Side-chain swaps in a nanobody against GTA-gp10

The target is the phage tail tube protein GTA-gp10 from Pseudomonadota: MMPEIVTDHAGRKLQLRRLGVVEQMRLFKALGPELSANEAYMRGAMIGAAVAMIDGVPVPFPTNEATLEAVLERIGLGAMPAILAALQPPDDASLAAQAGN

The starting nanobody, numbered sequentially like the target: QVQLQESGGGLVQAGGSLRLSCAASGSISGFSIMGWYRQAPGKLRELVAAIFITGSLYYADSVKGRFTISRDNAKNTVYLQMNSLKAEDTAVYYCNAKRWRNILARDYWGQGTQVTVSS

Here is the predicted structure of the unmutated complex.
Amino acid sequence: MMPEIVTDHAGRKLQLRRLGVVEQMRLFKALGPELSANEAYMRGAMIGAAVAMIDGVPVPFPTNEATLEAVLERIGLGAMPAILAALQPPDDASLAAQAGN
Amino acid sequence: QVQLQESGGGLVQAGGSLRLSCAASGSISGFSIMGWYRQAPGKLRELVAAIFITGSLYYADSVKGRFTISRDNAKNTVYLQMNSLKAEDTAVYYCNAKRWRNILARDYWGQGTQVTVSS
């Protein structure tokens, strides 16, 4: 899969990585079952894990709660719209969600 | 579309045991998380136990040591063994299967099965 690059509102280039089954398993192991069962926390973890580089500087894959939170701090709230748009299908079409099986 | 069907609920005396089953209409091997929630009257639905695609297990503190979750991929079925039941375990129990796609979780729910524990 070719890497996807998104630009945030401040002009930073964020390179995204694929979040397949292996990445999900790594996150489940990194966070443990209690945090992984928290859907809101796990959504943040997926966002944090999806960013591979910021302006060419590598972002490590999260290995625990603390490293995930550090990654999210580097990403910042200002980058979230660009990341979310790249990781989700078009807004209204995704609610019809038959493709989401 | 996977459909989930619970069975095994009923009335049981305190200290007794029940085994809940959740049969899926298709393969369960691809779900990120499968588990059991419960909802007592007037309370929010709560996660009771879950089994992750990694094999890791989650149990709510209120059921640790008394409940055991397991799965049988060949039968596409998830089980909840409930031992040493207490009155506070009385609730409707729901099977849930969750699949993460990027940052979205897709949930599949059963219809629920009533568990009533008499004192």

Every structure and binding outcome here comes from prediction rather than measurement.

Problem: A variant combines T54Q, W100H and I103E. Binder Thr54 rests on target Met25 and Phe28. Binder Trp100 makes a backbone hydrogen bond with target Gln24 and lies against Glu39, Met42, Arg43 and Met46, while binder Ile103 meets target Arg43, Met46, Ile47, Leu87 and Gln88. True or false: predicted binding stays about equal?

Solution: False; it is far worse, with no reliable pose, so the starting design remains the parent sequence. A smaller ring and a new charge probably suit this largely hydrophobic surface poorly, though no single swap can be blamed.

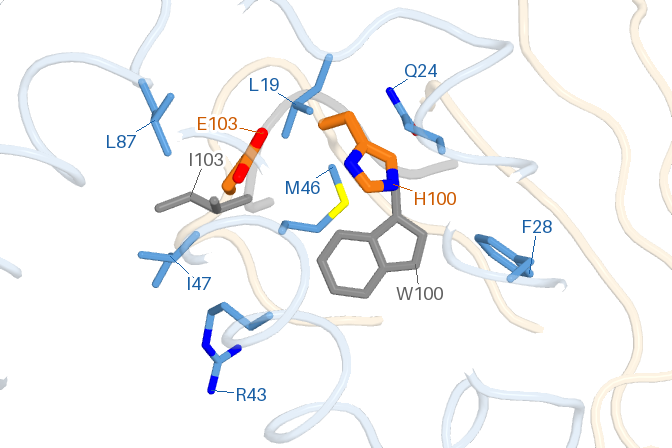
I103E and W100H near target Arg43, Met46 and Ile47, with old side chains gray, new ones orange and target residues blue. In every panel, a dashed line is a polar contact in that particular model; the discussion ignores those that don't recur across predictions.

Problem: Binder Ser32, in CDR1, hydrogen-bonds to target Gln24 and touches Phe28. After S32R, is the binder expected to bind more or less avidly?

Solution: Less avidly, it seems, and the swap is dropped. The model finds no dependable placement; long, charged arginine may not fit where serine does.

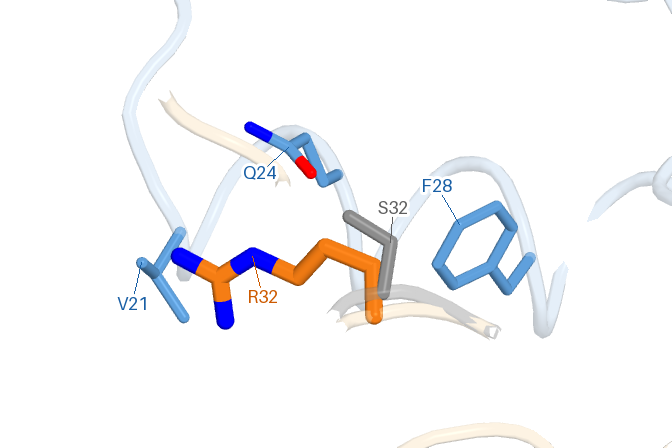
S32R overlaid on the parent's pose, with target Val21, Gln24 and Phe28.

Problem: Binder Arg99, in CDR3, has no lasting target contact. Should R99K be considered a predicted gain-of-binding variant?

Solution: No, it is neutral and is not kept. Lysine preserves the charge and also stays clear of the target. Binder Gln1 loses its hydrogen bond to target Asn101, and binder Ile103 leaves target Gln88, at no evident cost.

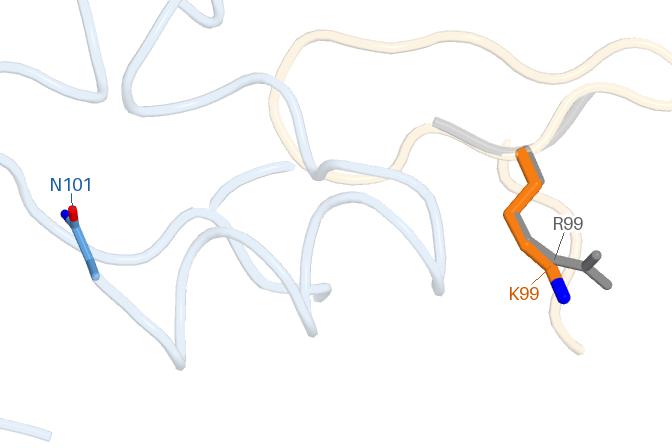
R99K with target Asn101.

Problem: Binder Arg106, in CDR3, lies against target Ala97. Good or bad for predicted binding: R106W?

Solution: Neither, so the parent sequence stands. Tryptophan meets target Ala96 instead, and the Gln1 hydrogen bond again disappears. Trading one alanine contact for another near the target's end apparently matters little.

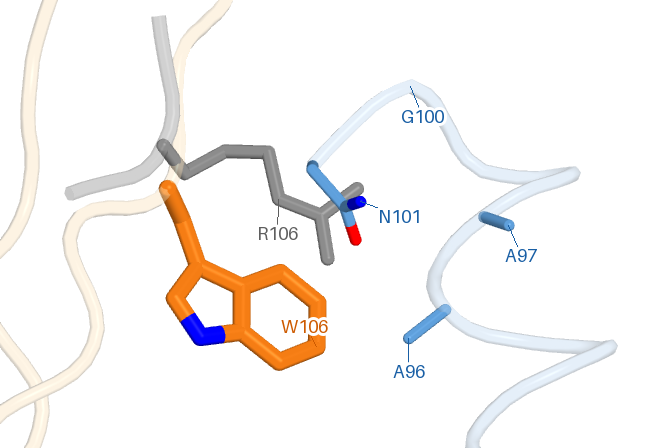
R106W with target Ala96 and Ala97.

Problem: Take F52A, R99G and I103A together. Binder Phe52, in CDR2, contacts target Phe28, Pro33, Ser36 and Ala37; binder Arg99 is free, and Ile103 sits on the patch around target Met46. Variant and parent should bind about equally in the model: true or false?

Solution: False; the variant fares far worse and is discarded. It has no convincing pose, plausibly because hydrophobic bulk vanishes from both loops, although glycine could also loosen CDR3.

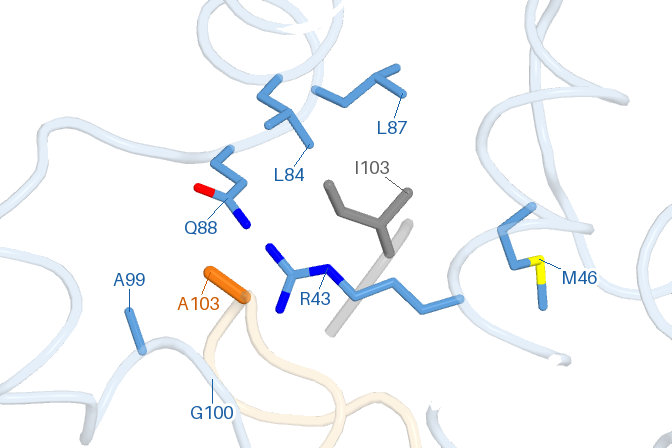
I103A overlaid on the parent's pose, with target Arg43, Met46 and Leu87.

Problem: Binder Arg101 has no stable contact, Ile103 reaches target Met46, Ile47 and Leu87, and binder Tyr108 grazes target Asn101. Do R101G, I103V and Y108R together raise or lower predicted avidity?

Solution: They appear to lower it and are not kept. The pose becomes uncertain. Valine may be too short for the hydrophobic patch, but the other swaps could also be responsible.

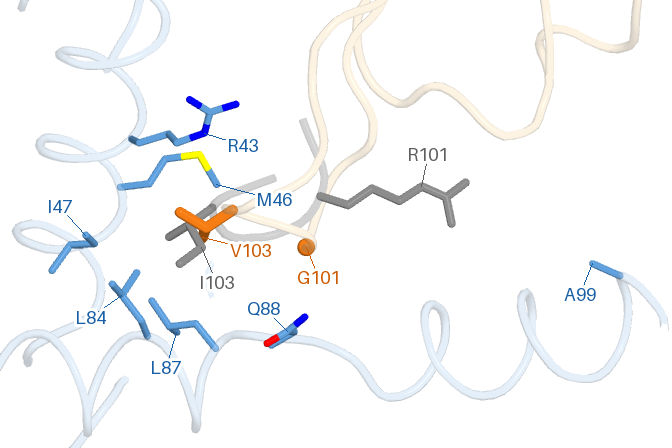
I103V and R101G with target Met46, Ile47 and Leu87.

Problem: F52Y adds a hydroxyl to the binder ring that meets target Phe28, Pro33, Ser36 and Ala37. Is this a gain-of-binding variant in the model?

Solution: No, it loses predicted binding, and Phe52 stays. No trustworthy pose emerges, suggesting that the site lacks room or a partner for the hydroxyl.

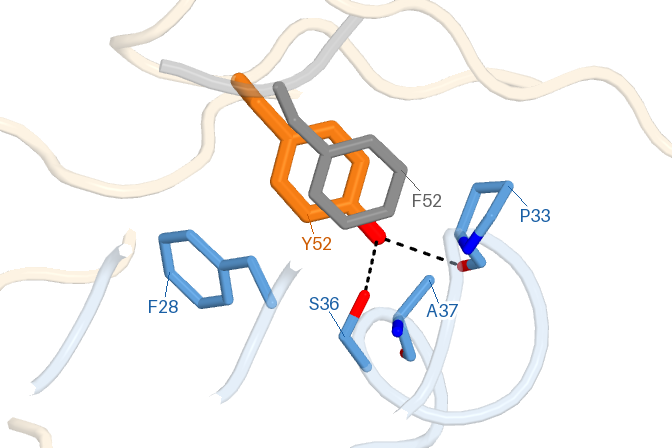
F52Y with target Phe28, Pro33, Ser36 and Ala37.

Problem: In CDR2, binder Ile53 touches target Phe28, and binder Tyr58 covers target Pro33 and Glu34; binder Tyr108 skims target Asn101. Good or bad for computed binding: I53E, Y58W and Y108D?

Solution: Bad, and the parent sequence is retained. The binder cannot be placed reliably. A carboxylate against the target's Phe28 ring is one possible cause among these swaps.

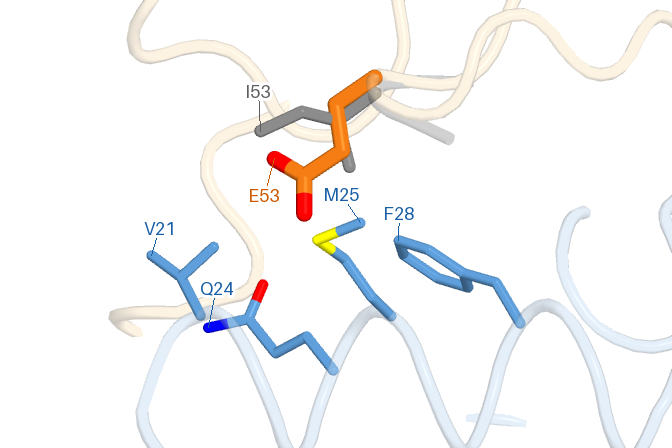
I53E overlaid on the parent's pose, with target Met25 and Phe28.

Problem: Consider I53Y, N102D and R106S, where binder Ile53, Asn102 and Arg106 touch target Phe28, Leu87 and Ala97, respectively. The claim is that predicted binding is about unchanged. True or false?

Solution: False; it is worse, and the variant is set aside. With no firm pose, crowding at position 53 cannot be separated from the more negative CDR3 as an explanation.

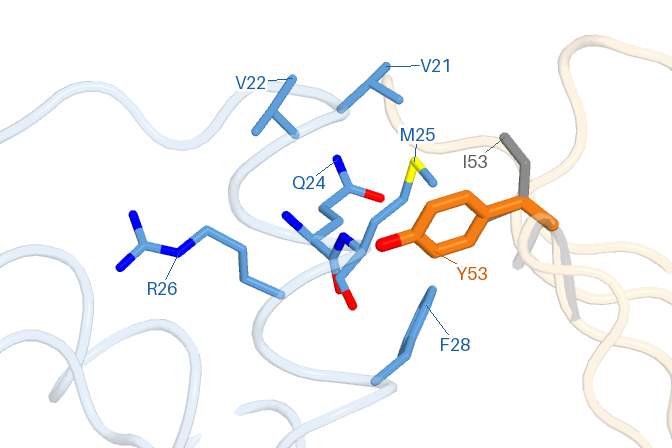
I53Y overlaid on the parent's pose, with target Gln24, Met25 and Phe28.

Problem: Binder Leu57, in CDR2, only brushes target Pro33. After L57I, does the modelled binder bind more or less avidly?

Solution: Apparently neither, and Leu57 stays. Isoleucine brushes Pro33 too, as might be expected of a similar side chain at the edge. Binder Lys64 gains a salt bridge with target Glu34, while binder Ala105 leaves target Glu39.

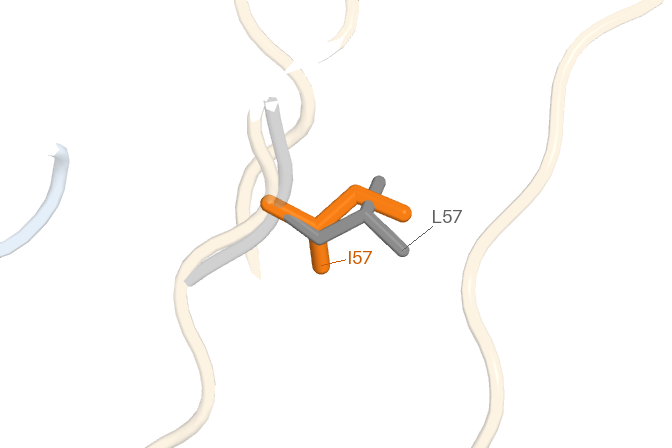
L57I, with no target residue close enough to be drawn.

Problem: Binder Asn102, in CDR3, rests on target Leu87. Does N102Q count as a predicted gain-of-binding variant?

Solution: Yes, and it becomes the parent sequence. Gln102 hydrogen-bonds to the backbone of target Leu19, probably because the extra methylene lets its amide reach that loop. The gain comes despite losing the contacts of binder Gln1 with target Asn101 and binder Ile103 with target Gln88.

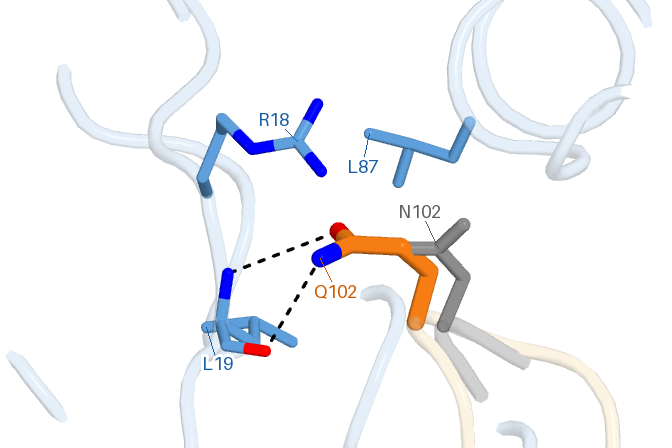
N102Q with target Arg18, Leu19 and Leu87.

Problem: Binder Phe52 sits among target Phe28, Pro33, Ser36 and Ala37. Is F52P good or bad for predicted binding?

Solution: Bad, and it is dropped. The pose is unresolved. Proline removes the aromatic ring and constrains the backbone; together with the tyrosine result, this suggests a close fit for phenylalanine.

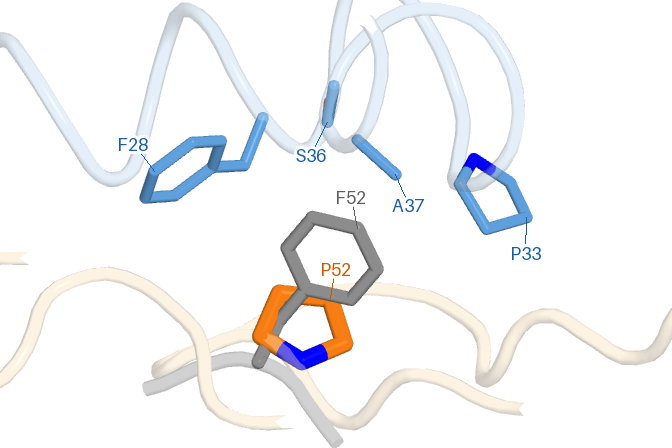
F52P with target Phe28, Pro33, Ser36 and Ala37.

Problem: S32Y replaces the binder serine that bonds to target Gln24 beside Phe28. True or false: variant and parent are predicted to bind about equally?

Solution: False; the variant is far worse, lacks a credible pose and is discarded. Tyrosine keeps a hydroxyl but, like arginine, is much larger than serine, so space is probably the constraint.

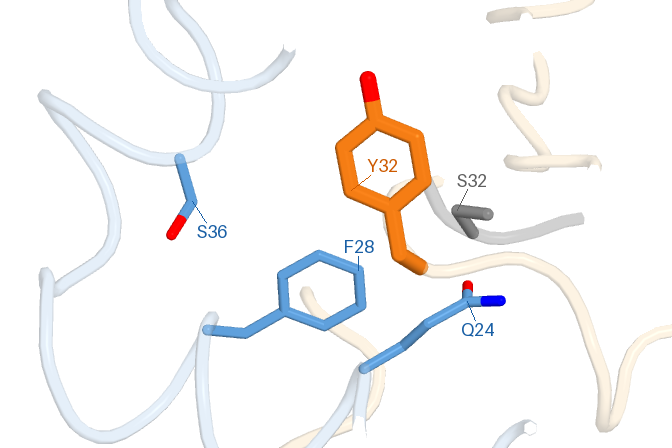
S32Y with target Gln24, Phe28 and Ser36.

Problem: Binder Thr54, in CDR2, touches target Met25 and Phe28. Is binding expected to be more or less avid after T54A?

Solution: It looks unchanged, and Thr54 stays. Alanine keeps the Met25 contact and gives up Phe28, implying that threonine's hydroxyl and extra methyl contribute little.

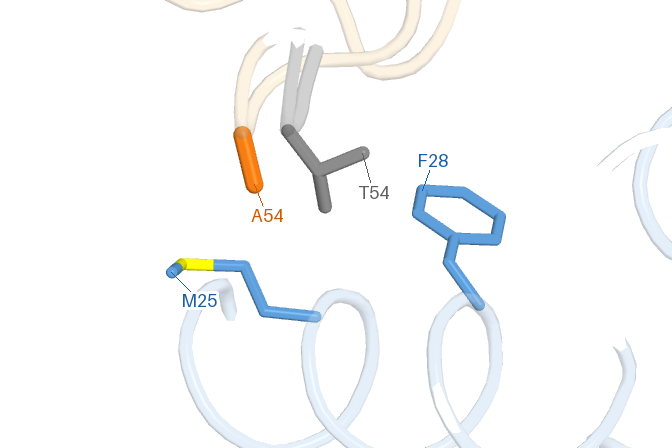
T54A with target Met25 and Phe28.

Problem: Binder Leu104, in CDR3, lies against target Pro89. Should L104W be called a gain-of-binding variant in the prediction?

Solution: Yes, and it joins N102Q in the parent sequence. Trp104 reaches target Arg43, Gln88 and Pro89 and hydrogen-bonds to the Leu87 backbone. The indole likely helps by offering both a broad surface and a hydrogen-bond donor. Binder Gln102 also settles against target Leu19, while binder Ile103 leaves target Leu84.

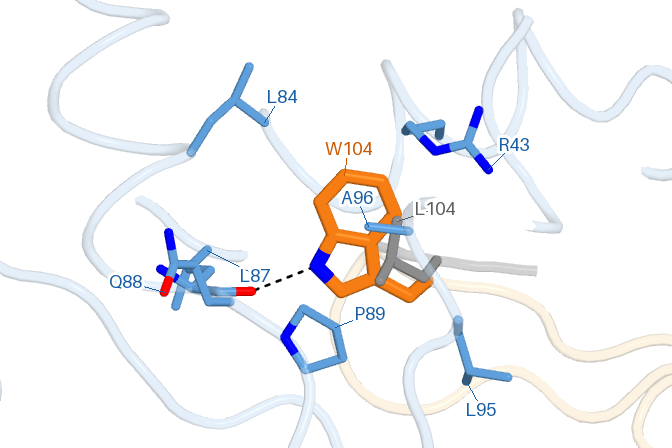
L104W with target Arg43, Leu87, Gln88 and Pro89.

Problem: Binder Ile33, in CDR1, grazes target Phe28 and Ser36. Binder Arg106 now touches target Leu95, and binder Asp107 sits near the like-charged target Glu39. Good or bad for modelled binding: I33Q, R106Y and D107N?

Solution: Good, and all three enter the parent sequence. Asn107 hydrogen-bonds to target Glu39, while Gln33 only skims target Ser36, and Tyr106 skims Pro89 and Pro90. Binder Leu47 and Tyr58 gain contact with target Ala37, and binder Ile53 with target Met25; binder Thr54 leaves target Phe28. Turning repulsion into a hydrogen bond is an attractive explanation, but D107N is not tested alone.

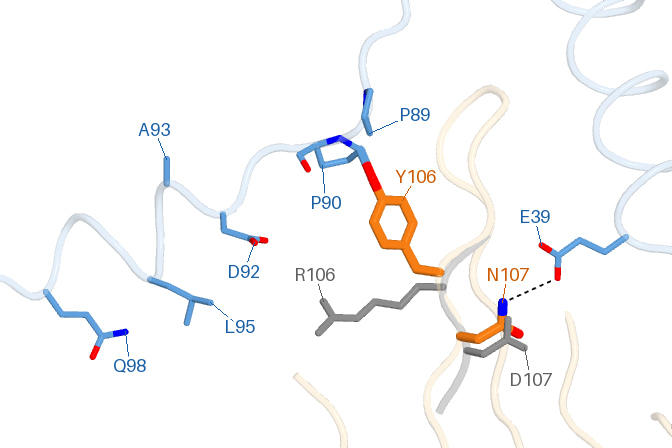
R106Y and D107N with target Glu39, Pro89, Pro90 and Leu95.

Problem: S32R is applied to this parent sequence, where binder Ser32 still meets target Gln24 and Phe28. The two should have about equal predicted binding: true or false?

Solution: False; the variant is far worse and is dropped. Again no reliable pose forms, so the changes elsewhere apparently make no room for arginine.

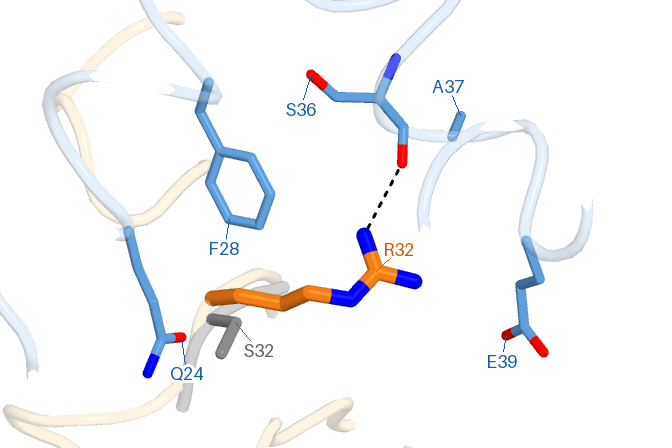
S32R with target Gln24, Phe28 and Glu39.

Problem: In CDR3, binder Lys98 forms a salt bridge with target Glu39, binder Arg101 grazes target Pro90, and binder Tyr106 grazes target Pro89 and Pro90. Do K98L, R101K and Y106H make predicted binding more or less avid?

Solution: Less avid, it seems, and none is kept. Leu98 touches Glu39 but cannot pair with its charge, and Lys101 and His106 make no lasting contact. Binder Thr54 regains target Phe28 as binder Ile53 leaves target Met25. The missing salt bridge is the likeliest cause, though it is not isolated.

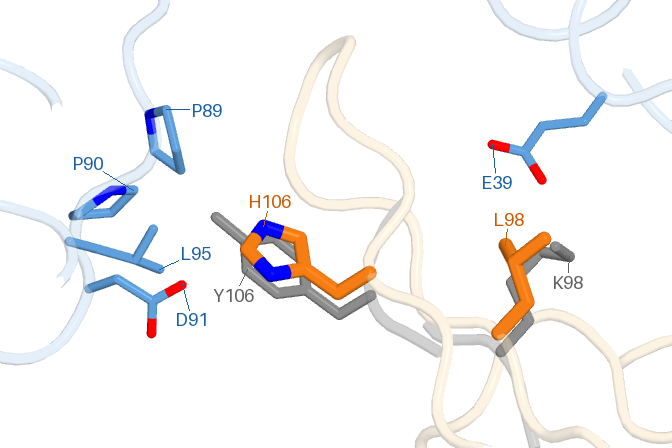
Y106H and K98L with target Glu39, Pro89 and Pro90.

Problem: Binder Trp100, in CDR3, spans target Glu39, Met42, Arg43 and Met46 and makes a backbone hydrogen bond with Gln24. Is W100G a predicted gain-of-binding variant?

Solution: No, it loses heavily, and Trp100 stays. The model settles on no pose, presumably because glycine removes the ring that anchors CDR3 on this helix and makes the loop more flexible.

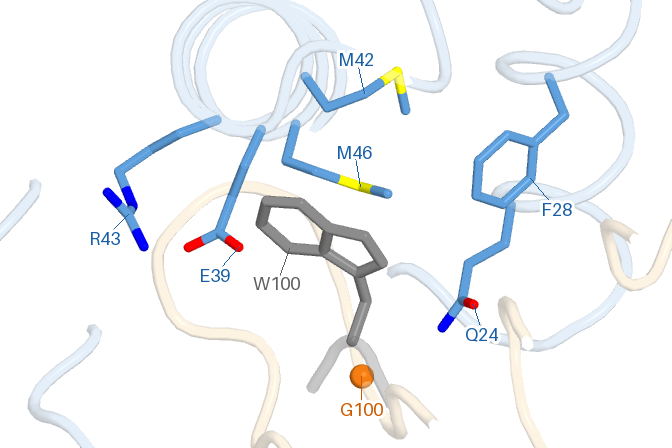
W100G overlaid on the parent's pose, with target Glu39, Met42, Arg43 and Met46.

The best design carries I33Q, N102Q, L104W, R106Y and D107N. It has a confidently modelled interface and is predicted to bind far better than the start: QVQLQESGGGLVQAGGSLRLSCAASGSISGFSQMGWYRQAPGKLRELVAAIFITGSLYYADSVKGRFTISRDNAKNTVYLQMNSLKAEDTAVYYCNAKRWRQIWAYNYWGQGTQVTVSS

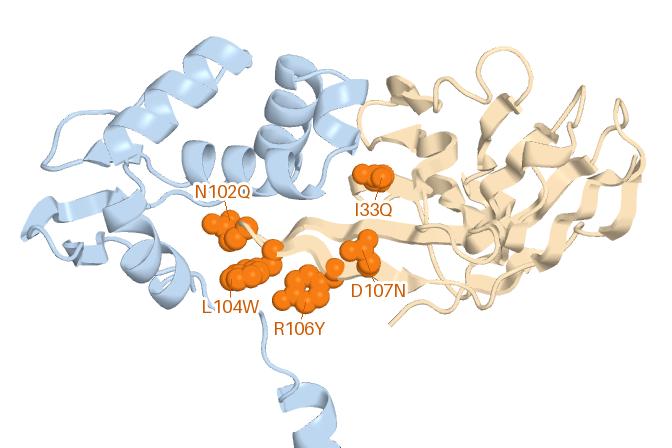
The final complex, with the target pale blue, the binder pale orange and side chains that differ from the start as orange spheres.

The predictions favor hydrophobic side chains on the target's helices: binder Phe52 against target Phe28, Pro33, Ser36 and Ala37, and binder Trp100 against target Met42, Arg43 and Met46. Binder Ile103, on target Met46, Ile47 and Leu87, also looks worth keeping, though it is changed only in combinations. Binder position 32 appears to need a small residue such as serine beside target Gln24.

Around this core, the predictions favor side chains that reach exposed target backbone: binder Gln102 to Arg17 and Leu19 in the final model, and binder Trp104 to Leu87. Target Glu39 appears to suit a positive or neutral polar partner, here binder Lys98 and Asn107. Binder positions 54, 57, 99 and 106 tolerate the single swaps tried. The predictions argue against bulk at 32, replacing Phe52, removing the ring at 100 and, less certainly, putting acids on the hydrophobic patches or beside target Glu39.